Researcher: The target is an ABM domain-containing protein from Tulasnella calospora MUT 4182: MSQDLSQFPSGKIILLAQIEAVSVDAANQIAQLLLAIKKNVEEAEPDSLTYRLSQFGTKIVVFEEYKDQKAVKFHEESEAYKALMEAAGTLVTKPPNIEYYREL

The starting design is a 74-residue minibinder: NEEWREFIDNPSSDYPEYKWEIVYLVQKIVSLEEAREILERLIELYEEEEDPERRKQLADLIELVKKLIAKREQ

Predicted starting complex, target first:
């Protein structure tokens, strides 16, 4: 059972997303979609404080920092985020793993 | 009994994980007929939902699932 965002009613949220692609080609496609998301974060999401992308072969990690729950939800409403969701089902081996943390 | 039916009705998972699980089911796991059933159930949940934020989340997910089903019908 996954962590629940409702467990973070206030305060800053650290989000770790882990994605496993079916191939390196699929990972590269996911990376391009994530780079579009990152551009939107930088241009339009002032409360999305950190958006770092990392790749090793078929594995992608996204390290994210949000002011609060509202920022997370705003991020997920972007057209770039939706484009990733529309494409990813055929590119991944399983749903992305998403974990929430408090910043120390 | 199909586990996704229970999962859909009990969105205790946070919004990103709930949304991703449903998108993955519709794209990779379930039949096209089952994907249409998922869409119908999401619409029922939306119509019953009173919280404006949750209604917005469901509306967005419904729109996405419609697109995914349309792709499979081609």
């Amino acid at each position: 059972m996954s962590q629940d965002l409702s467990q973070f009613p206030s305060g800053k949220i650290i989000l770790l997303a882990q994605i496993e692609a079916v191939s390196v080609d699929a990972a590269n496609q996911i990376a391009q979609l994530l780079l579009a998301i990152k551009k939107n974060v930088e241009e339009a999401e002032p409360d999305s404080l950190t958006y770092r992308l990392s790749q090793f072969g078929t594995k992608i990690v996204v390290f994210e920092e949000y002011k609060d729950q509202k920022a997370v939800k705003f991020h997920e409403e972007s057209e770039a985020y939706k484009a990733l969701m529309e494409a990813a089902g055929t590119l991944v081996t399983k749903p992305p793993n998403i974990e929430y943390y408090r910043e120390l | 009994n199909e586990e996704w039916r229970e999962f859909i009705d009990n969105p205790s998972s946070d919004y990103p994980e709930y949304k991703w699980e449903i998108v993955y089911l519709v794209q990779k796991i379930v039949s096209l007929e089952e994907a249409r059933e998922i869409l119908e159930r999401l619409i029922e949940l939306y119509e019953e939902e009173e919280d404006p934020e949750r209604r917005k989340q469901l509306a967005d997910l419904i729109e996405l699932v419609k697109k995914l089903i349309a792709k499979r019908e081609q």

How does it sit?

Modeller: Every structure and outcome here is predicted; none is measured. The binder's second helix lays Trp20 against target Tyr81, Leu84, Met85, Ala88 and Pro96, and Tyr24 along target residues 92 to 95. Its fourth helix forms salt bridges with target Lys73, Glu77 and Glu86.

Researcher: Is Asp14Thr a predicted gain, loss or neutral for binding?

Modeller: A gain, and the new baseline. This loop position gives up steady contact with target Asp4 and Tyr100, while binder Lys19 gains a salt bridge to target Glu76. Removing a negative charge beside Asp4 may help.

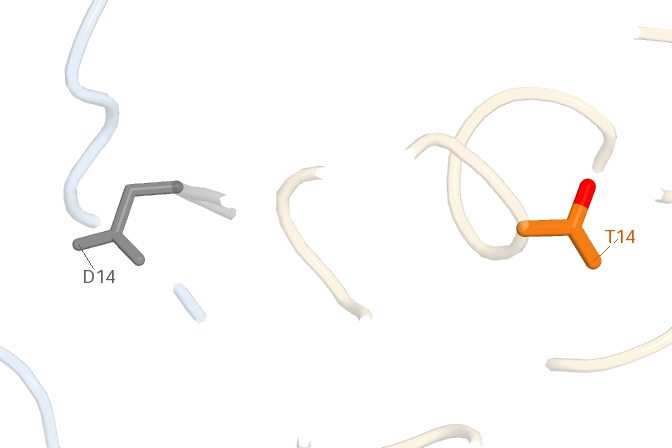
Asp14Thr, with the old side chain gray and the new orange; target residues, blue in close-ups, are too distant to appear. Dashes in these pictures mark polar contacts in a single prediction; the discussion ignores those that don't recur across predictions.

Researcher: Characterise the predicted outcome of Glu21Phe/Lys28Phe/Lys56Asp.

Modeller: Greatly impaired binding, with no reliable placement. In the second helix, Lys28 can no longer hydrogen-bond to target Val92's backbone; in the fourth, Asp56 would put an acid near target Glu77. Either could contribute.

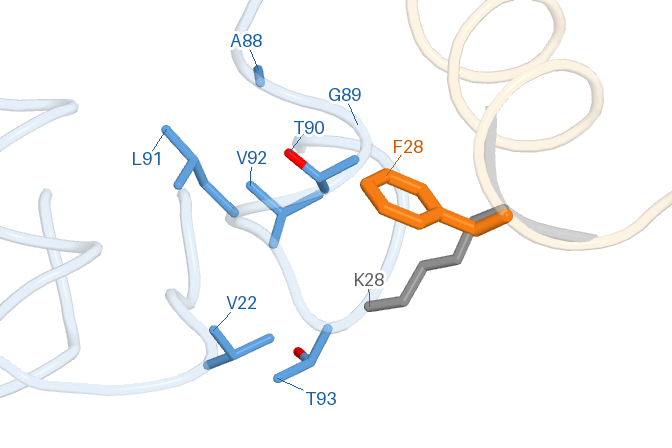
Lys28Phe near target Gly89, Val92 and Thr93.

Researcher: Is the target expected to be bound less tightly after Pro16His?

Modeller: Yes, less tightly. Early in the second helix, proline has no steady contact. Histidine touches target Leu5 and hydrogen-bonds to Glu76, but binder Lys19 stops resting against Glu76, so the larger ring may crowd its neighbours.

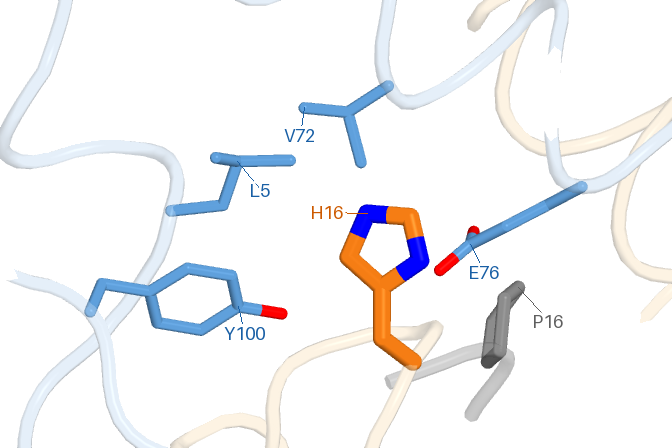
Pro16His with target Leu5, Glu76 and Tyr100.

Researcher: True or false: Pro16Thr/Glu21Phe/Tyr24Ile weakens predicted binding.

Modeller: False, it strengthens, and this becomes the baseline. Thr16 hydrogen-bonds to target Glu76, whose bridge to binder Lys19 goes. Ile24 trades tyrosine's bond to the Thr93 backbone for a compact, nonpolar fit against target Ala88, Val92 and Pro95. Phe21 only grazes Pro95. The swaps share the credit.

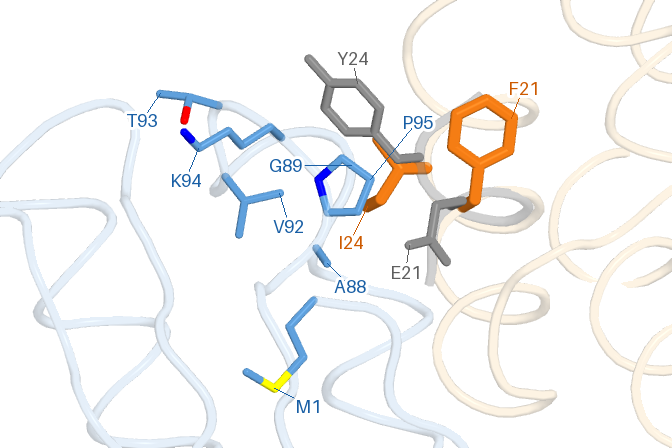
Tyr24Ile and Glu21Phe near target Ala88, Val92 and Pro95.

Researcher: How would you label the prediction for Thr14Ser/Thr16Trp/Ile24Tyr?

Modeller: A large loss, without a dependable bound structure. In the baseline, Thr14 again touches target Asp4 and Tyr100, and Thr16 bonds to Glu76. Tryptophan may be too bulky at 16, but the other swaps could also matter.

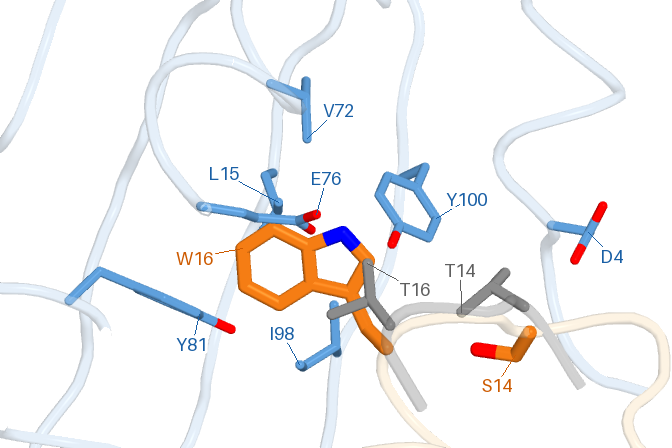
Thr16Trp and Thr14Ser near target Asp4, Glu76 and Tyr100.

Researcher: What is the modelled outcome of Ile22Val/Ile24Tyr/Lys56Arg?

Modeller: Impaired binding. Tyr24 recovers its bond to target Thr93 but leaves Ala88. Arg56, though still positive, loses the baseline's salt bridge to target Glu77. Neither residue at 22 holds any steady contact.

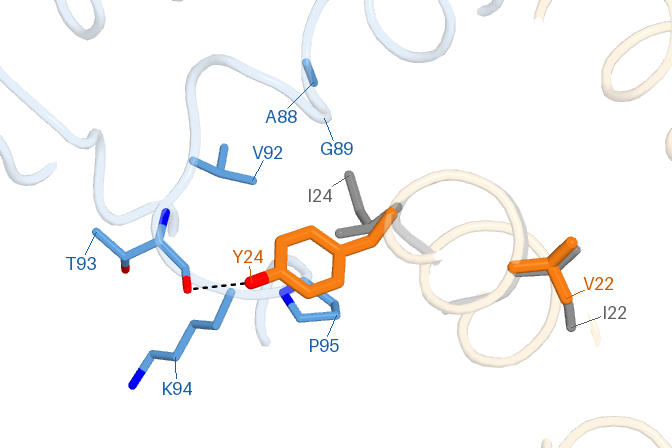
Ile24Tyr and Ile22Val, with target Ala88, Val92 and Thr93.

Researcher: Should we expect a looser hold after Lys19Phe/Trp20Met/Lys56Trp?

Modeller: Yes, far looser, and the pose is uncertain. Methionine lacks Trp20's broad ring and its hydrogen bond to target Tyr81. The lysines touching target Met85 and Glu77 go too, so the cause is unclear.

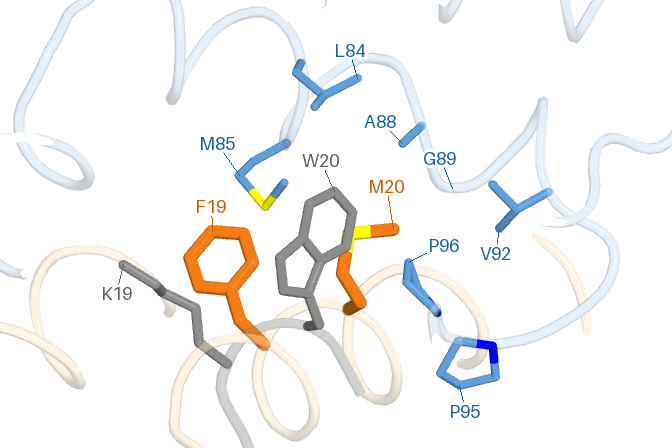
Trp20Met and Lys19Phe near target Leu84, Met85 and Pro96.

Researcher: True or false: Thr16Met/Gln27Tyr/Lys28Leu makes a weaker predicted binder.

Modeller: True, much weaker, with no convincing complex. These second-helix swaps remove side chains that hydrogen-bond to target Glu76 and the backbone of Met85, Gly89 and Val92. Those polar groups may be left without partners.

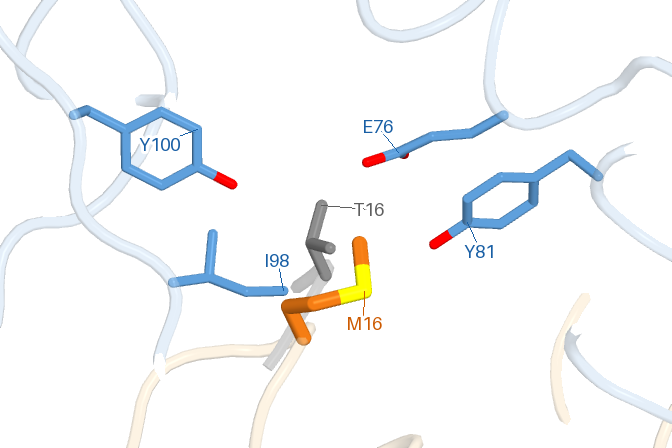
Thr16Met near target Glu76 and Tyr81.

Researcher: Gain, loss or neutral for Glu17Ala/Val23Ala/Gln27Leu?

Modeller: A large predicted loss. Along the second helix, Ala17 loses a faint contact with target Ile98, Ala23 scarcely reaches Met85, and Leu27 touches Gly89 and Thr90 without glutamine's backbone bonds. Binder Trp20 and Ile24 also lose packing, suggesting a looser fit overall.

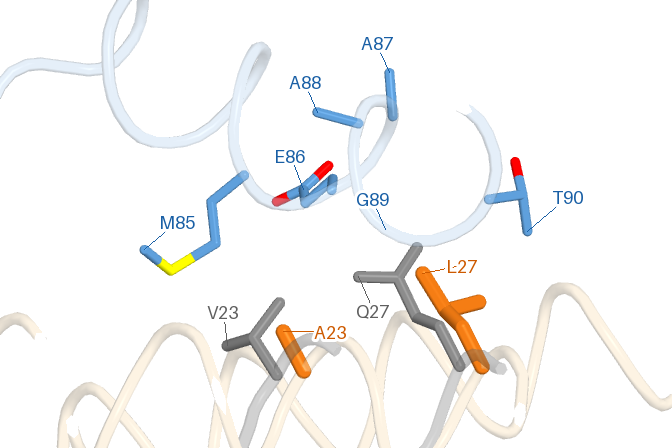
Gln27Leu and Val23Ala with target Met85, Gly89 and Thr90.

Researcher: Characterise Thr16His alone.

Modeller: Greatly impaired predicted binding. Histidine leaves target Glu76 for Ile98 and Tyr100, and binder Trp20 loses Tyr81 and Leu84. The larger side chain seems to unsettle its neighbours.

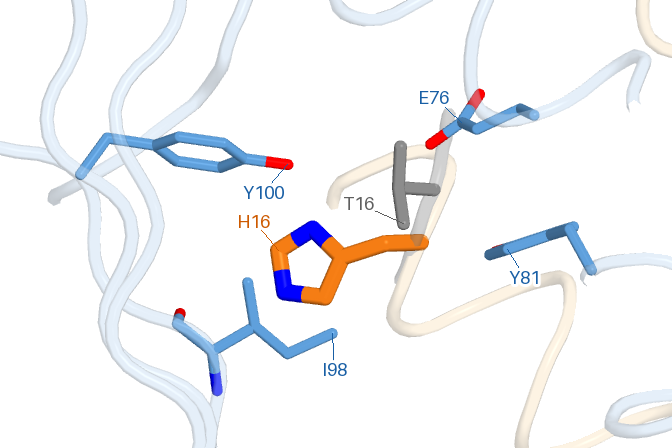
Thr16His with target Glu76, Ile98 and Tyr100.

Researcher: Is the target held less tightly after Trp20Tyr/Lys56Tyr/Lys71Ser?

Modeller: Yes, far less in the prediction, which finds no trustworthy placement. Tyrosine may not fill tryptophan's nonpolar site, and Tyr56 cannot form a salt bridge to target Glu77. Lys71, in the fourth helix, only brushes target Glu86 in the baseline.

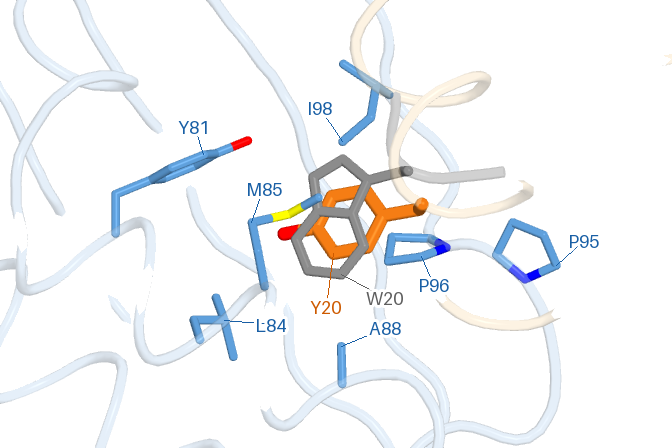
Trp20Tyr near target Tyr81, Leu84 and Pro96.

Researcher: True or false: Ser13Met/Tyr15Phe/Lys19Met weakens modelled binding.

Modeller: False, it strengthens, giving a new baseline. Met19 keeps lysine's contact with target Met85 and adds Glu76; a flexible, uncharged chain plausibly suits that surface. Met13, in the loop, and Phe15 make no lasting contact. Binder Thr14 gains a hydrogen bond to target Tyr100, and Glu17 settles against Ile98. No swap is isolated.

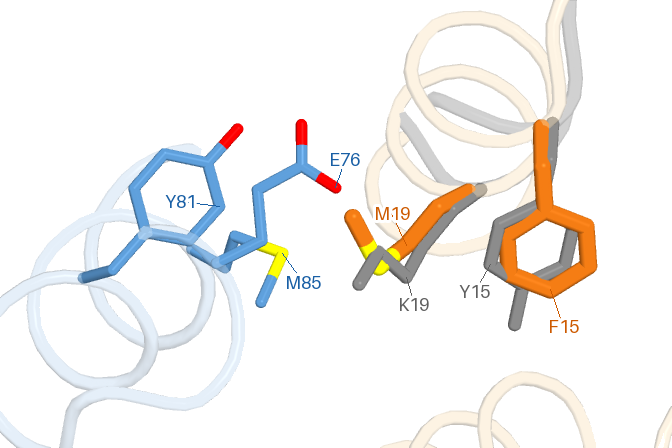
Lys19Met and Tyr15Phe, with target Glu76, Tyr81 and Met85.

Researcher: How do you label Thr16His on this baseline?

Modeller: A large predicted loss. Histidine now hydrogen-bonds to both target Glu76 and Tyr81, but binder Thr14 loses Tyr100 and Glu17 loses Ile98. Its own bonds apparently come at its neighbours' expense.

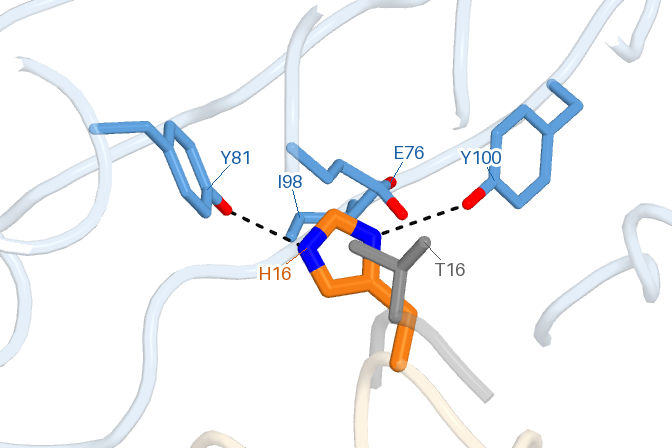
Thr16His with target Glu76, Tyr81 and Tyr100.

Researcher: And the computed outcome of Thr16His/Ile24Tyr/Lys56Arg?

Modeller: Greatly impaired binding. His16 bonds to target Glu76, Tyr81 and Tyr100, and Tyr24 to the Thr93 backbone. Yet Arg56 loses target Glu77, and binder Trp20 no longer lies against Tyr81. Extra hydrogen bonds need not mean a better fit.

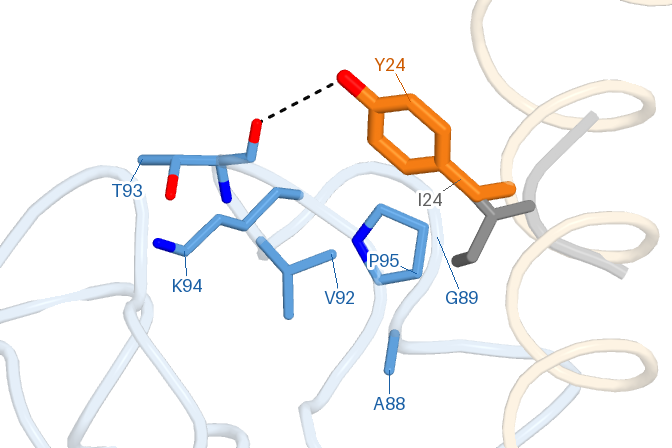
Ile24Tyr with target Val92, Thr93 and Pro95.

Researcher: Is binding expected to loosen after Glu17Ala/Ile24Met/Glu53Asp?

Modeller: Yes, greatly. Ala17 loses target Ile98, and Met24 shifts from Ala88 towards Lys94. Asp53, in the fourth helix, keeps the bridge to target Lys73. Binder Met19 and Trp20 lose packing on Met85 and Tyr81 respectively, which may explain the drop.

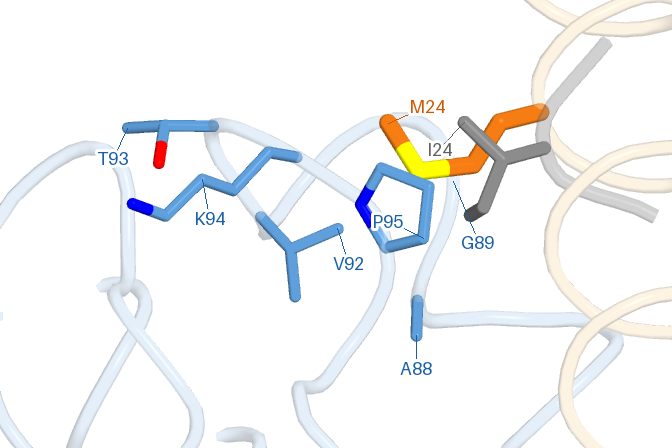
Ile24Met with target Ala88, Lys94 and Pro95.

Researcher: True or false: Thr14Ser/Lys28Leu/Glu53His weakens predicted binding.

Modeller: True, greatly. Ser14 keeps target Asp4 but loses Tyr100, Leu28 cannot bond to the Gly89 and Val92 backbone, and His53 drops the bridge to Lys73. Binder Lys56's bridge goes too, so the polar losses probably add up.

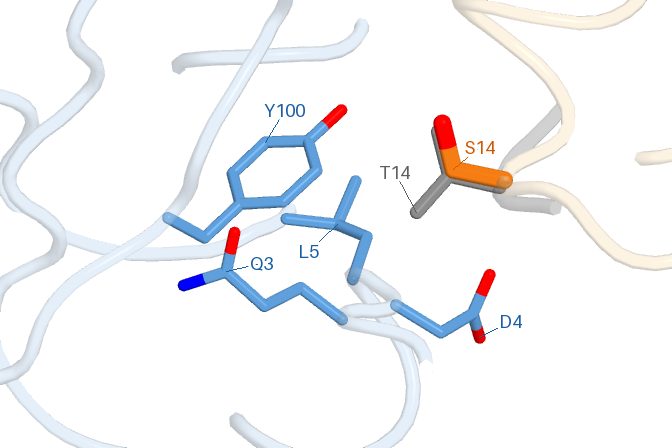
Thr14Ser with target Asp4 and Tyr100.

Researcher: Which design is best overall?

Modeller: The one carrying Ser13Met/Asp14Thr/Tyr15Phe/Pro16Thr/Lys19Met/Glu21Phe/Tyr24Ile, with a confidently modelled interface and far better predicted binding than the start: NEEWREFIDNPSMTFTEYMWFIVILVQKIVSLEEAREILERLIELYEEEEDPERRKQLADLIELVKKLIAKREQ

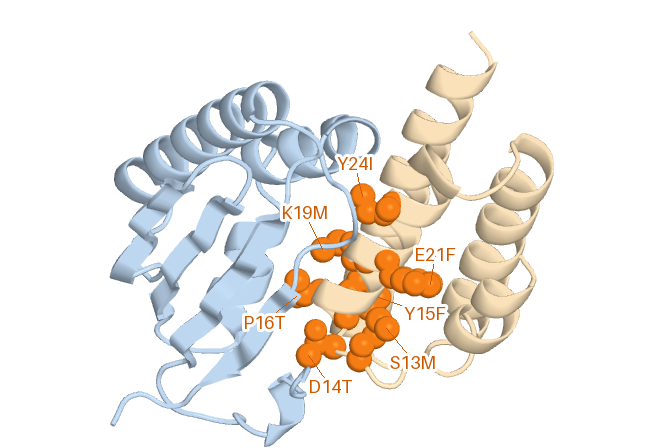
The final complex, with the target pale blue, the binder pale orange and changed side chains as orange spheres.

Researcher: What does this target want from a binder?

Modeller: The predictions favor a nonpolar centre: Trp20 against target Tyr81, Leu84, Met85, Ala88 and Pro96, with Met19 and Val23 covering Met85 and a compact Ile24 over Ala88, Val92 and Pro95. Beside it, they favor small, polar threonines at 14 and 16, bonding to target Tyr100 and Glu76, and Glu17's chain resting on Ile98.

Gln27 and Lys28 supply hydrogen-bond donors to the target backbone. On the fourth helix, Leu64 lies against target Met85 and Glu86, while Glu53, Lys56 and Lys67 complement the charges of Lys73, Glu77 and Glu86.

The clearest thing to avoid is histidine at 16, which fares worse even as a lone swap. Replacing Trp20, removing the donors at 27 and 28, or giving up Lys56 also looks unfavorable, though that evidence comes only from combined swaps.